Antibody Fv variants against small nuclear ribonucleoprotein G

This site on small nuclear ribonucleoprotein G poses a problem of mixed chemistry: nonpolar side chains lie among charged groups and exposed backbone, so a binder has to cover the former without leaving the latter buried and unpaired. All structures and binding changes here are computed predictions, not measurements.

Target sequence: MSKAHPPELKKFMDKKLSLKLNGGRLVQGILRGFDPFMNLVIDECVEMATSGQQNNIGMVVIRGNSIIMLEALERV

Starting Fv: VH: QVQLQESGPGLVKPSQTLSLTCSFSGFSLDDEGIRVGWIRQPSGKGLEWLAYIGYKDKKSYNPSLKSRLTISKDTSKNQVSLKITSVTAADTAVYFCARRYNLILDYWGQGTLVTVSS VL: DIQMTQSTSSLSASVGDRVTITCRASQRIGVAVAWYQQKPGKAVKLLIYYAPILFSGVPSRFSGSGSGTDYTLTISSLQQEDFATYFCQQSSSEPWTFGQGTKLEIK

Here is the predicted structure of the unmutated complex.
């Protein structure tokens, strides 16, 4: 039901995250920014293909409406 | 509705302290993700960030001006204040307050002109 | 400090024109760029943030692009109300800094 509130995302700033996206896509990268709609700025972003391949896609904006799940990969 | 409005003295003499107040509504500085800050614009020139204040009195100042700036808040009144000491003609500008959400300045006031003149 | 440069200080255009305003950062700032509209005596309006994200309530004729050091704001079909001054701003590093502005005028 609820996406993370802004204070909760602030705790994840500069931390490596794993994001599950629509269509079964999985990306990982470092949180550099966010907004109230969970649009995220992810740096050093790597996309994990279903084949196991990893594709470096750099610094990107991940649209909030494509995020199914968000998980910290580091201690918050 | 998020709204911010600046108030200031209009005219200040050199060497005095300039005091500005930002009154806002539609949000609270008790939210950890929210800050209110000040940006100024001298006539015909660009915008210059001055300071921000947020949750638990966390503050940030523009390093080039830090020794003359004091930012404070009154959470019960939904107000943020800025003081600039020892003003000169270089401090003549339109002063804006704005809401900062994470890395975003999403809502601004209309600005208030302050003139430093003898 | 990161310098934001808008090389064009003034542009003349007509209603219906496609207008592009550019901004260059003195170092790489990724997508940490916002664009603002300023009219005299009015509150500054946020248009675009994080390089391409359109702020709520802003018309879809506004768009932003860029990463690295070079950024653009595009107005796809200029309207009467779009004549204003436009600023870029970086939020990658404090102090946050603004471009000098580009004034968009009626031809």
């Amino acid at each position: 039901m609820s996406k993370a509130h802004p204070p909760e995302l602030k705790k994840f700033m500069d931390k490596k995250l794993s994001l599950k996206l629509n269509g079964g896509r999985l990306v990982q990268g470092i949180l550099r920014g966010f907004d109230p709609f969970m649009n995220l700025v992810i740096d050093e972003c790597v996309e994990m293909a279903t084949s196991g391949q990893q594709n470096n896609i750099g610094m990107v904006v991940i649209r909030g409406n494509s995020i199914i799940m968000l998980e910290a990969l580091e201690r918050v | 509705q998020v709204q911010l409005q600046e108030s200031g003295p209009g005219l200040v003499k050199p060497s005095q302290t300039l005091s500005l107040t930002c009154s806002f509504s539609g949000f609270s500085l008790d939210d950890e993700g929210i800050r209110v800050g000040w940006i100024r614009q001298p006539s015909g020139k660009g915008l210059e960030w001055l300071a921000y204040i947020g949750y638990k009195d966390k503050k940030s100042y523009n390093p080039s001006l830090k020794s003359r700036l004091t930012i404070s808040k009154d959470t019960s009144k939904n107000q943020v204040s800025l003081k600039i000491t020892s003003v000169t003609a270089a401090d003549t500008a339109v002063y804006f307050c704005a809401r900062r959400y994470n890395l975003i300045l999403d809502y601004w006031g209309q600005g208030t002109l302050v003139t430093v003149s003898s | 400090d990161i310098q934001m440069t808008q090389s064009t200080s003034s542009l003349s255009a007509s209603v219906g024109d496609r207008v592009t305003i550019t901004c260059r950062a003195s170092q790489r700032i990724g997508v940490a760029v916002a664009w603002y509209q300023q009219k005299p005596g009015k509150a500054v309006k946020l248009l675009i943030y994080y390089a391409p994200i359109l702020f709520s309530g802003v018309p879809s004729r506004f768009s932003g692009s860029g990463s690295g050091t070079d950024y653009t704001l595009t107005i796809s079909s200029l309207q009467q109300e779009d004549f204003a001054t436009y600023f870029c701003q970086q939020s990658s590093s404090e102090p946050w800094t603004f471009g000098q502005g580009t004034k968009l005028e009626i031809k």

Binder residues carry H: or L: for the heavy or light chain, and target residues have no prefix. Numbering is sequential along each chain.

Round 1 pairs H:Y101I with L:G30L. H:Y101, in CDR-H3, rests on D35 and P36, while L:G30, in CDR-L1, grazes M59. The thing to know about this pair is that it greatly weakens the predicted interaction. No reliable pose emerges, so neither mutation can be singled out.

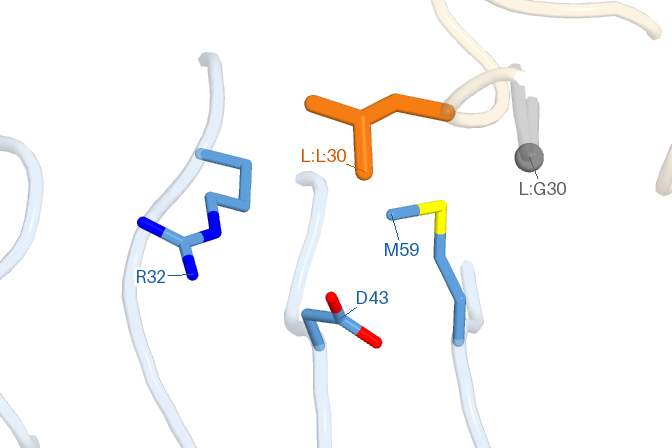
L:G30L is overlaid on the earlier pose near R32, D43 and M59, with the old residue gray, the new one orange and the target blue. The close-ups each come from a single predicted structure, whose polar contacts are dashed; the text counts only contacts that most of the models share.

Round 2 tries L:P52D in CDR-L2, where the proline brushes V61 and R63. Against the target, this is a large predicted regression from the working design. The model cannot place the variant with confidence; perhaps a carboxylate beside nonpolar V61 costs more than R63 can repay.

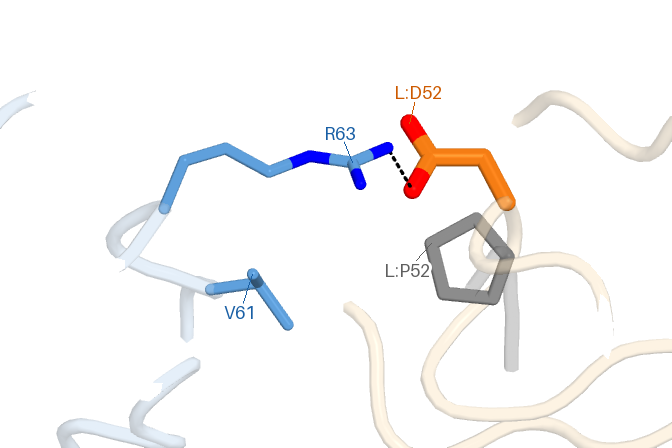
L:P52D is shown with V61 and R63.

Round 3 makes L:V31F, at a CDR-L1 valine nestled against V41, M59 and V61. According to the prediction, it makes the binder far worse at holding the target. There is no dependable structure, but the ring is plausibly too large for the space.

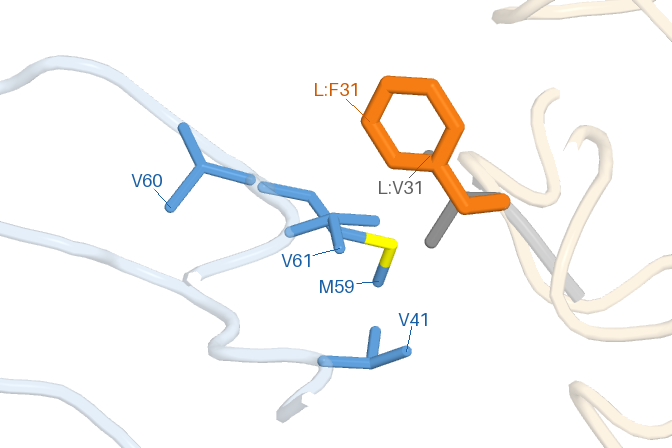
L:V31F is shown with V41, M59, V60 and V61.

Round 4 tries L:Y49A. This framework tyrosine lies against D35 and hydrogen-bonds to it. The mutation sharply weakens the modelled interaction. The pose becomes uncertain, probably because alanine offers neither the reach nor the hydroxyl to engage the carboxylate.

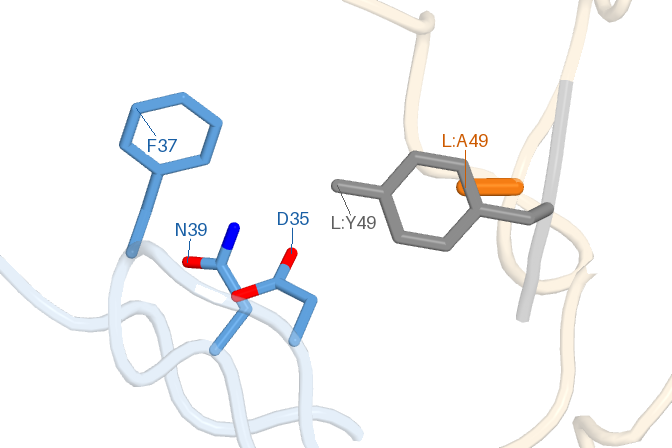
L:Y49A is overlaid on the earlier pose near D35, F37 and N39.

Round 5 makes L:P52V, again at the proline that skims V61 and R63. The result is a large predicted improvement, and it becomes the working design. Valine settles against V61, suggesting that a compact hydrocarbon suits this edge of the nonpolar patch.

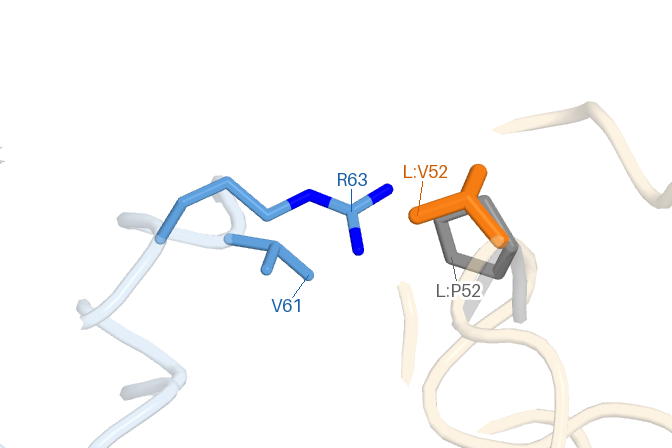
L:P52V is shown with V61 and R63.

Round 6 combines H:G33V in CDR-H1 with L:S92R in CDR-L3. Neither original residue touches the target consistently. The model rates the binder better at holding the target, and both mutations carry forward. H:V33 meets P6, K10 and F34, while L:R92 lies on M59 and forms a salt bridge with D43, despite approaching the like charge of R32. Added packing, the ion pair or both could be responsible.

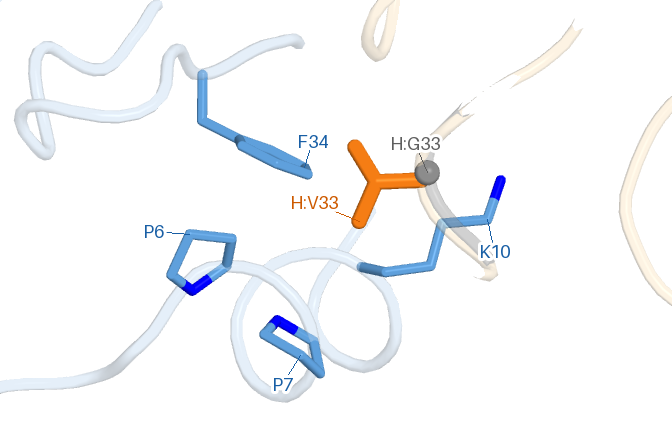
H:G33V is shown with P6, P7, K10 and F34.

Round 7 tries L:A32L in CDR-L1, where alanine only just reaches M59. This strengthens the predicted interaction and joins the working design. Leucine presses on both V41 and M59, likely filling space that the methyl group leaves open.

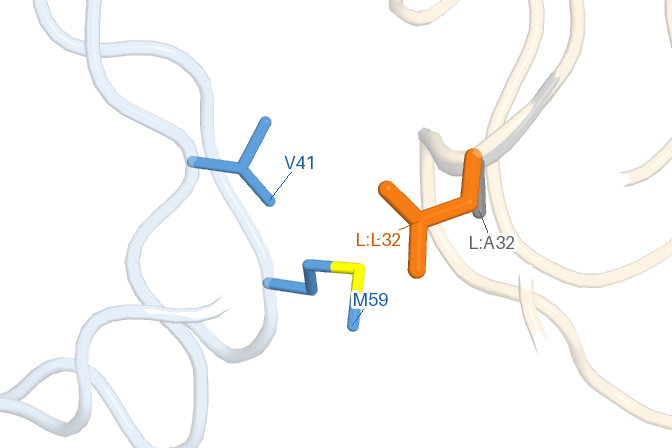
L:A32L is shown with V41 and M59.

Round 8 pairs H:E32D with H:S60Y. The CDR-H1 glutamate lightly touches P7 and K10, and the CDR-H2 serine has no lasting contact. The computed outcome is essentially no change from the working design, so neither is kept. H:D32 sits against K10 and H:Y60 stays off the target, apparently too small a difference to matter.

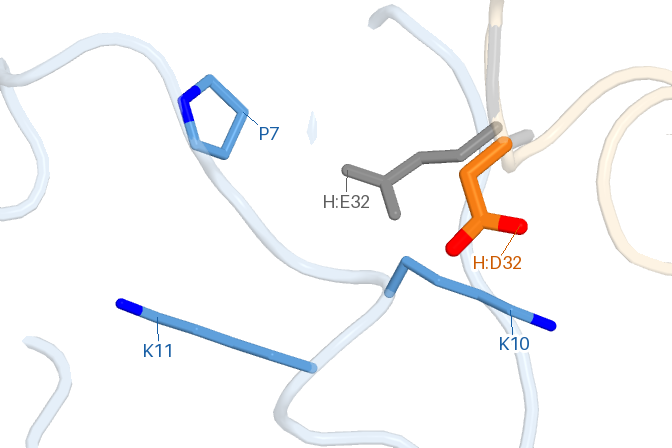
H:E32D is shown with P7, K10 and K11.

Round 9 makes H:Y101F, at a tyrosine that now covers F34, D35 and P36. By prediction, the binder is about as good at holding the target, and the tyrosine stays. Phenylalanine keeps those contacts, and both it and H:V33 touch P6. The hydroxyl therefore seems dispensable.

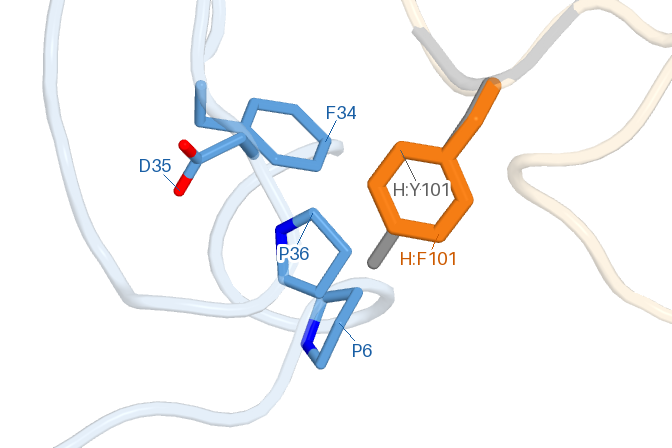
H:Y101F is shown with P6, F34, D35 and P36.

Round 10 tries H:I104P in CDR-H3, where isoleucine leans on D35. The mutation weakens the predicted interaction and is dropped. Proline makes no sustained contact, and H:Y101 loses F34, which hints that the constrained backbone shifts the loop.

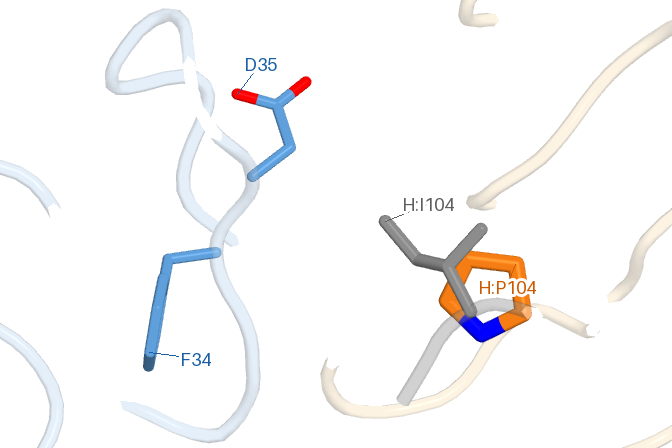
H:I104P is shown with F34 and D35.

Round 11 combines L:Y50L and L:V52L in CDR-L2. The tyrosine spans G33, F34 and V41 and hydrogen-bonds to the F34 backbone; the valine sits on V61. The pair is a predicted regression from the working design. L:L50 retains only V41, L:L52 merely grazes R63, and neighbouring L:I53 loses V61. Losing the flat ring, enlarging the valine or both may unseat the loop.

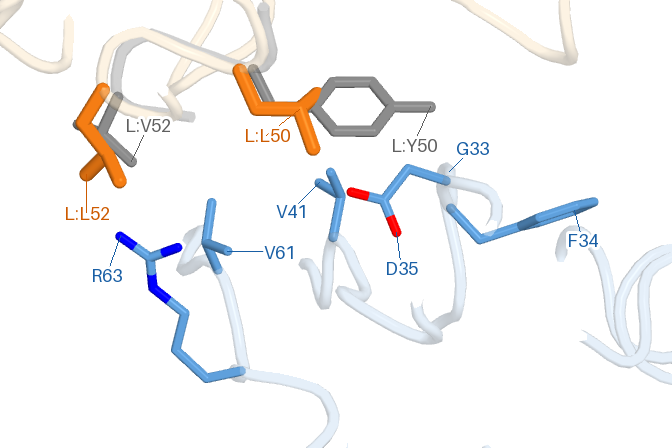
L:Y50L and L:V52L are shown with G33, F34, D35, V41, V61 and R63.

Round 12 pairs L:G30S with L:V31K. The glycine brushes M59, and the valine contacts V41, M59 and V61. In the model, the binder becomes worse at holding the target. Both new residues touch M59, but L:K31 gives up V41 and V61, and L:L32 loses M59. A charged chain on a nonpolar patch is a likely cause, though it is not tested alone.

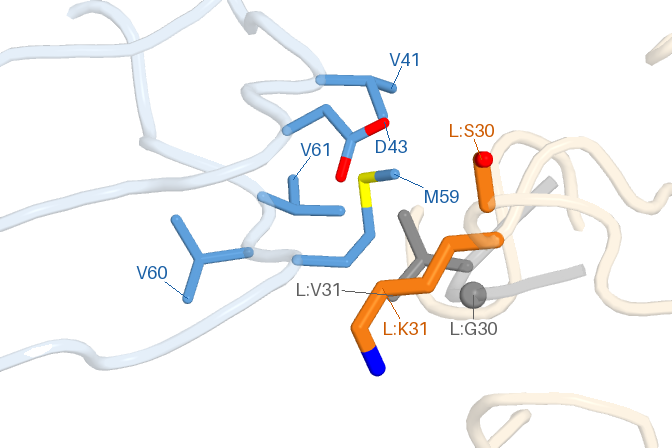
L:G30S and L:V31K are shown with V41, D43, M59, V60 and V61.

Round 13 combines H:N102M in CDR-H3 with L:Y50N. Both original residues touch F34 and hydrogen-bond to its backbone, and the tyrosine also covers G33 and V41. Together the mutations weaken the computed interaction. H:M102 reaches K10, M13 and F34, while L:N50 keeps only V41. The added packing apparently cannot offset losing the ring and the hydrogen bonds.

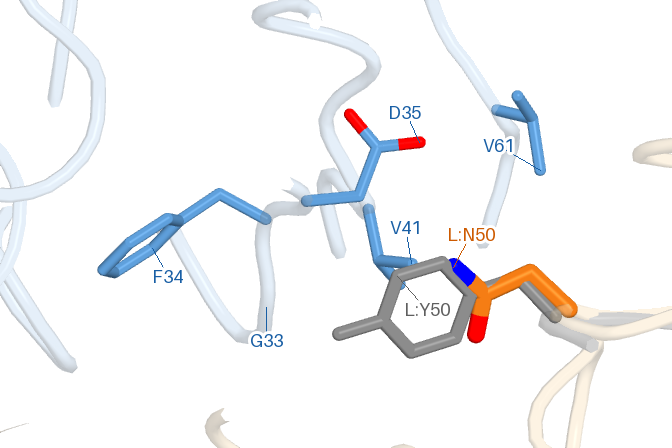
L:Y50N is shown with G33, F34, D35, V41 and V61.

Round 14 tries L:Y50F, at the same tyrosine that lies across G33, F34 and V41. Predicted binding shows little change from the working design, which stays as it is. Phenylalanine preserves the packing without the bond to the F34 backbone, so the ring probably matters more than the hydroxyl.

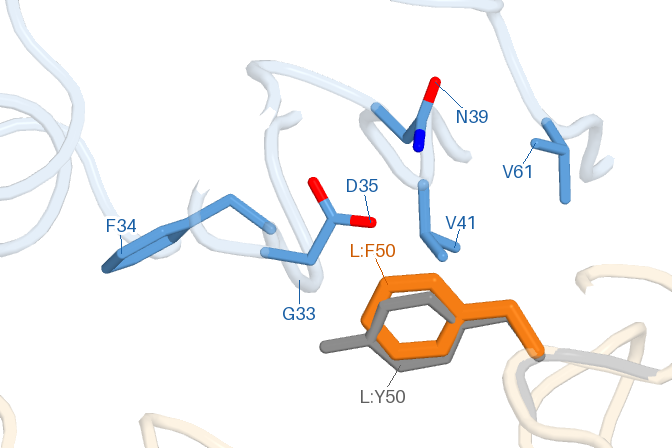
L:Y50F is shown with G33, F34, D35, N39, V41 and V61.

Round 15 pairs H:Y101D with L:Y49T. H:Y101 rests on F34, D35 and P36, and L:Y49 touches and hydrogen-bonds to D35. According to the prediction, the pair leaves the binder worse at holding the target. H:D101 trades its packing for a hydrogen bond to the target histidine H5, and L:T49 loses regular contact. Uncovering the D35 region likely explains this, though each mutation's share is unknown.

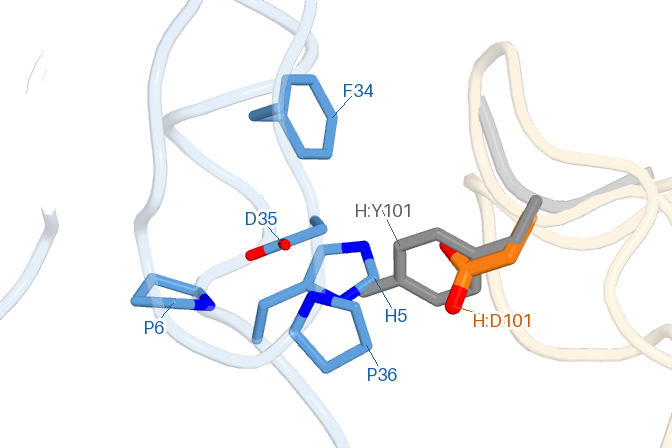
H:Y101D is shown with the target's H5, P6, F34, D35 and P36.

The best design in the series is the one from round 7. It carries H:G33V, L:A32L, L:P52V and L:S92R, has a confidently modelled interface and is predicted to bind far better than the start.

Final Fv: VH: QVQLQESGPGLVKPSQTLSLTCSFSGFSLDDEVIRVGWIRQPSGKGLEWLAYIGYKDKKSYNPSLKSRLTISKDTSKNQVSLKITSVTAADTAVYFCARRYNLILDYWGQGTLVTVSS VL: DIQMTQSTSSLSASVGDRVTITCRASQRIGVLVAWYQQKPGKAVKLLIYYAVILFSGVPSRFSGSGSGTDYTLTISSLQQEDFATYFCQQSRSEPWTFGQGTKLEIK

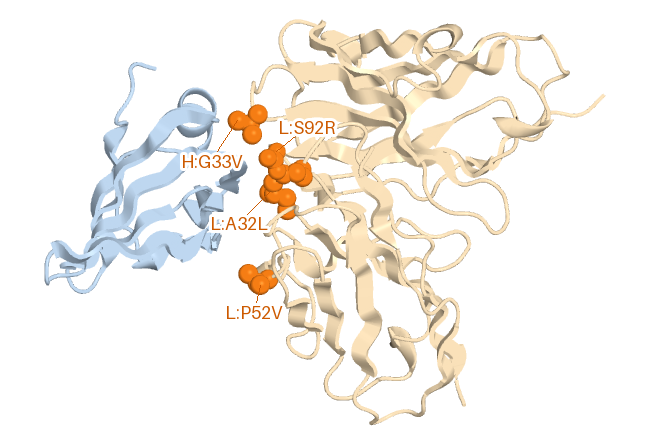
The final complex is shown with the target pale blue, the binder pale orange and the side chains that differ from the start as orange spheres.

The predictions favor fitted aliphatic side chains over V41, M59 and V61: valine at L:31 and L:52, leucine at L:32 and isoleucine at L:53. Along G33 to P36 they favor aromatic rings at L:50 and H:101, where tyrosine and phenylalanine serve about equally. L:Y49 and H:I104 hold D35, and H:N102 bonds to the F34 backbone, though its contribution is not isolated. H:V33 and L:R92 help as a pair, but of their contacts only the valine's with F34 persists in the final model, which also puts H:R35 near the like charge of K10.

The same predictions argue against a bulky ring at L:31, an acid at L:52, a short side chain at L:49 and proline at H:104. Paired mutations also caution against lysine at L:31 and against giving up the ring at L:50 or H:101.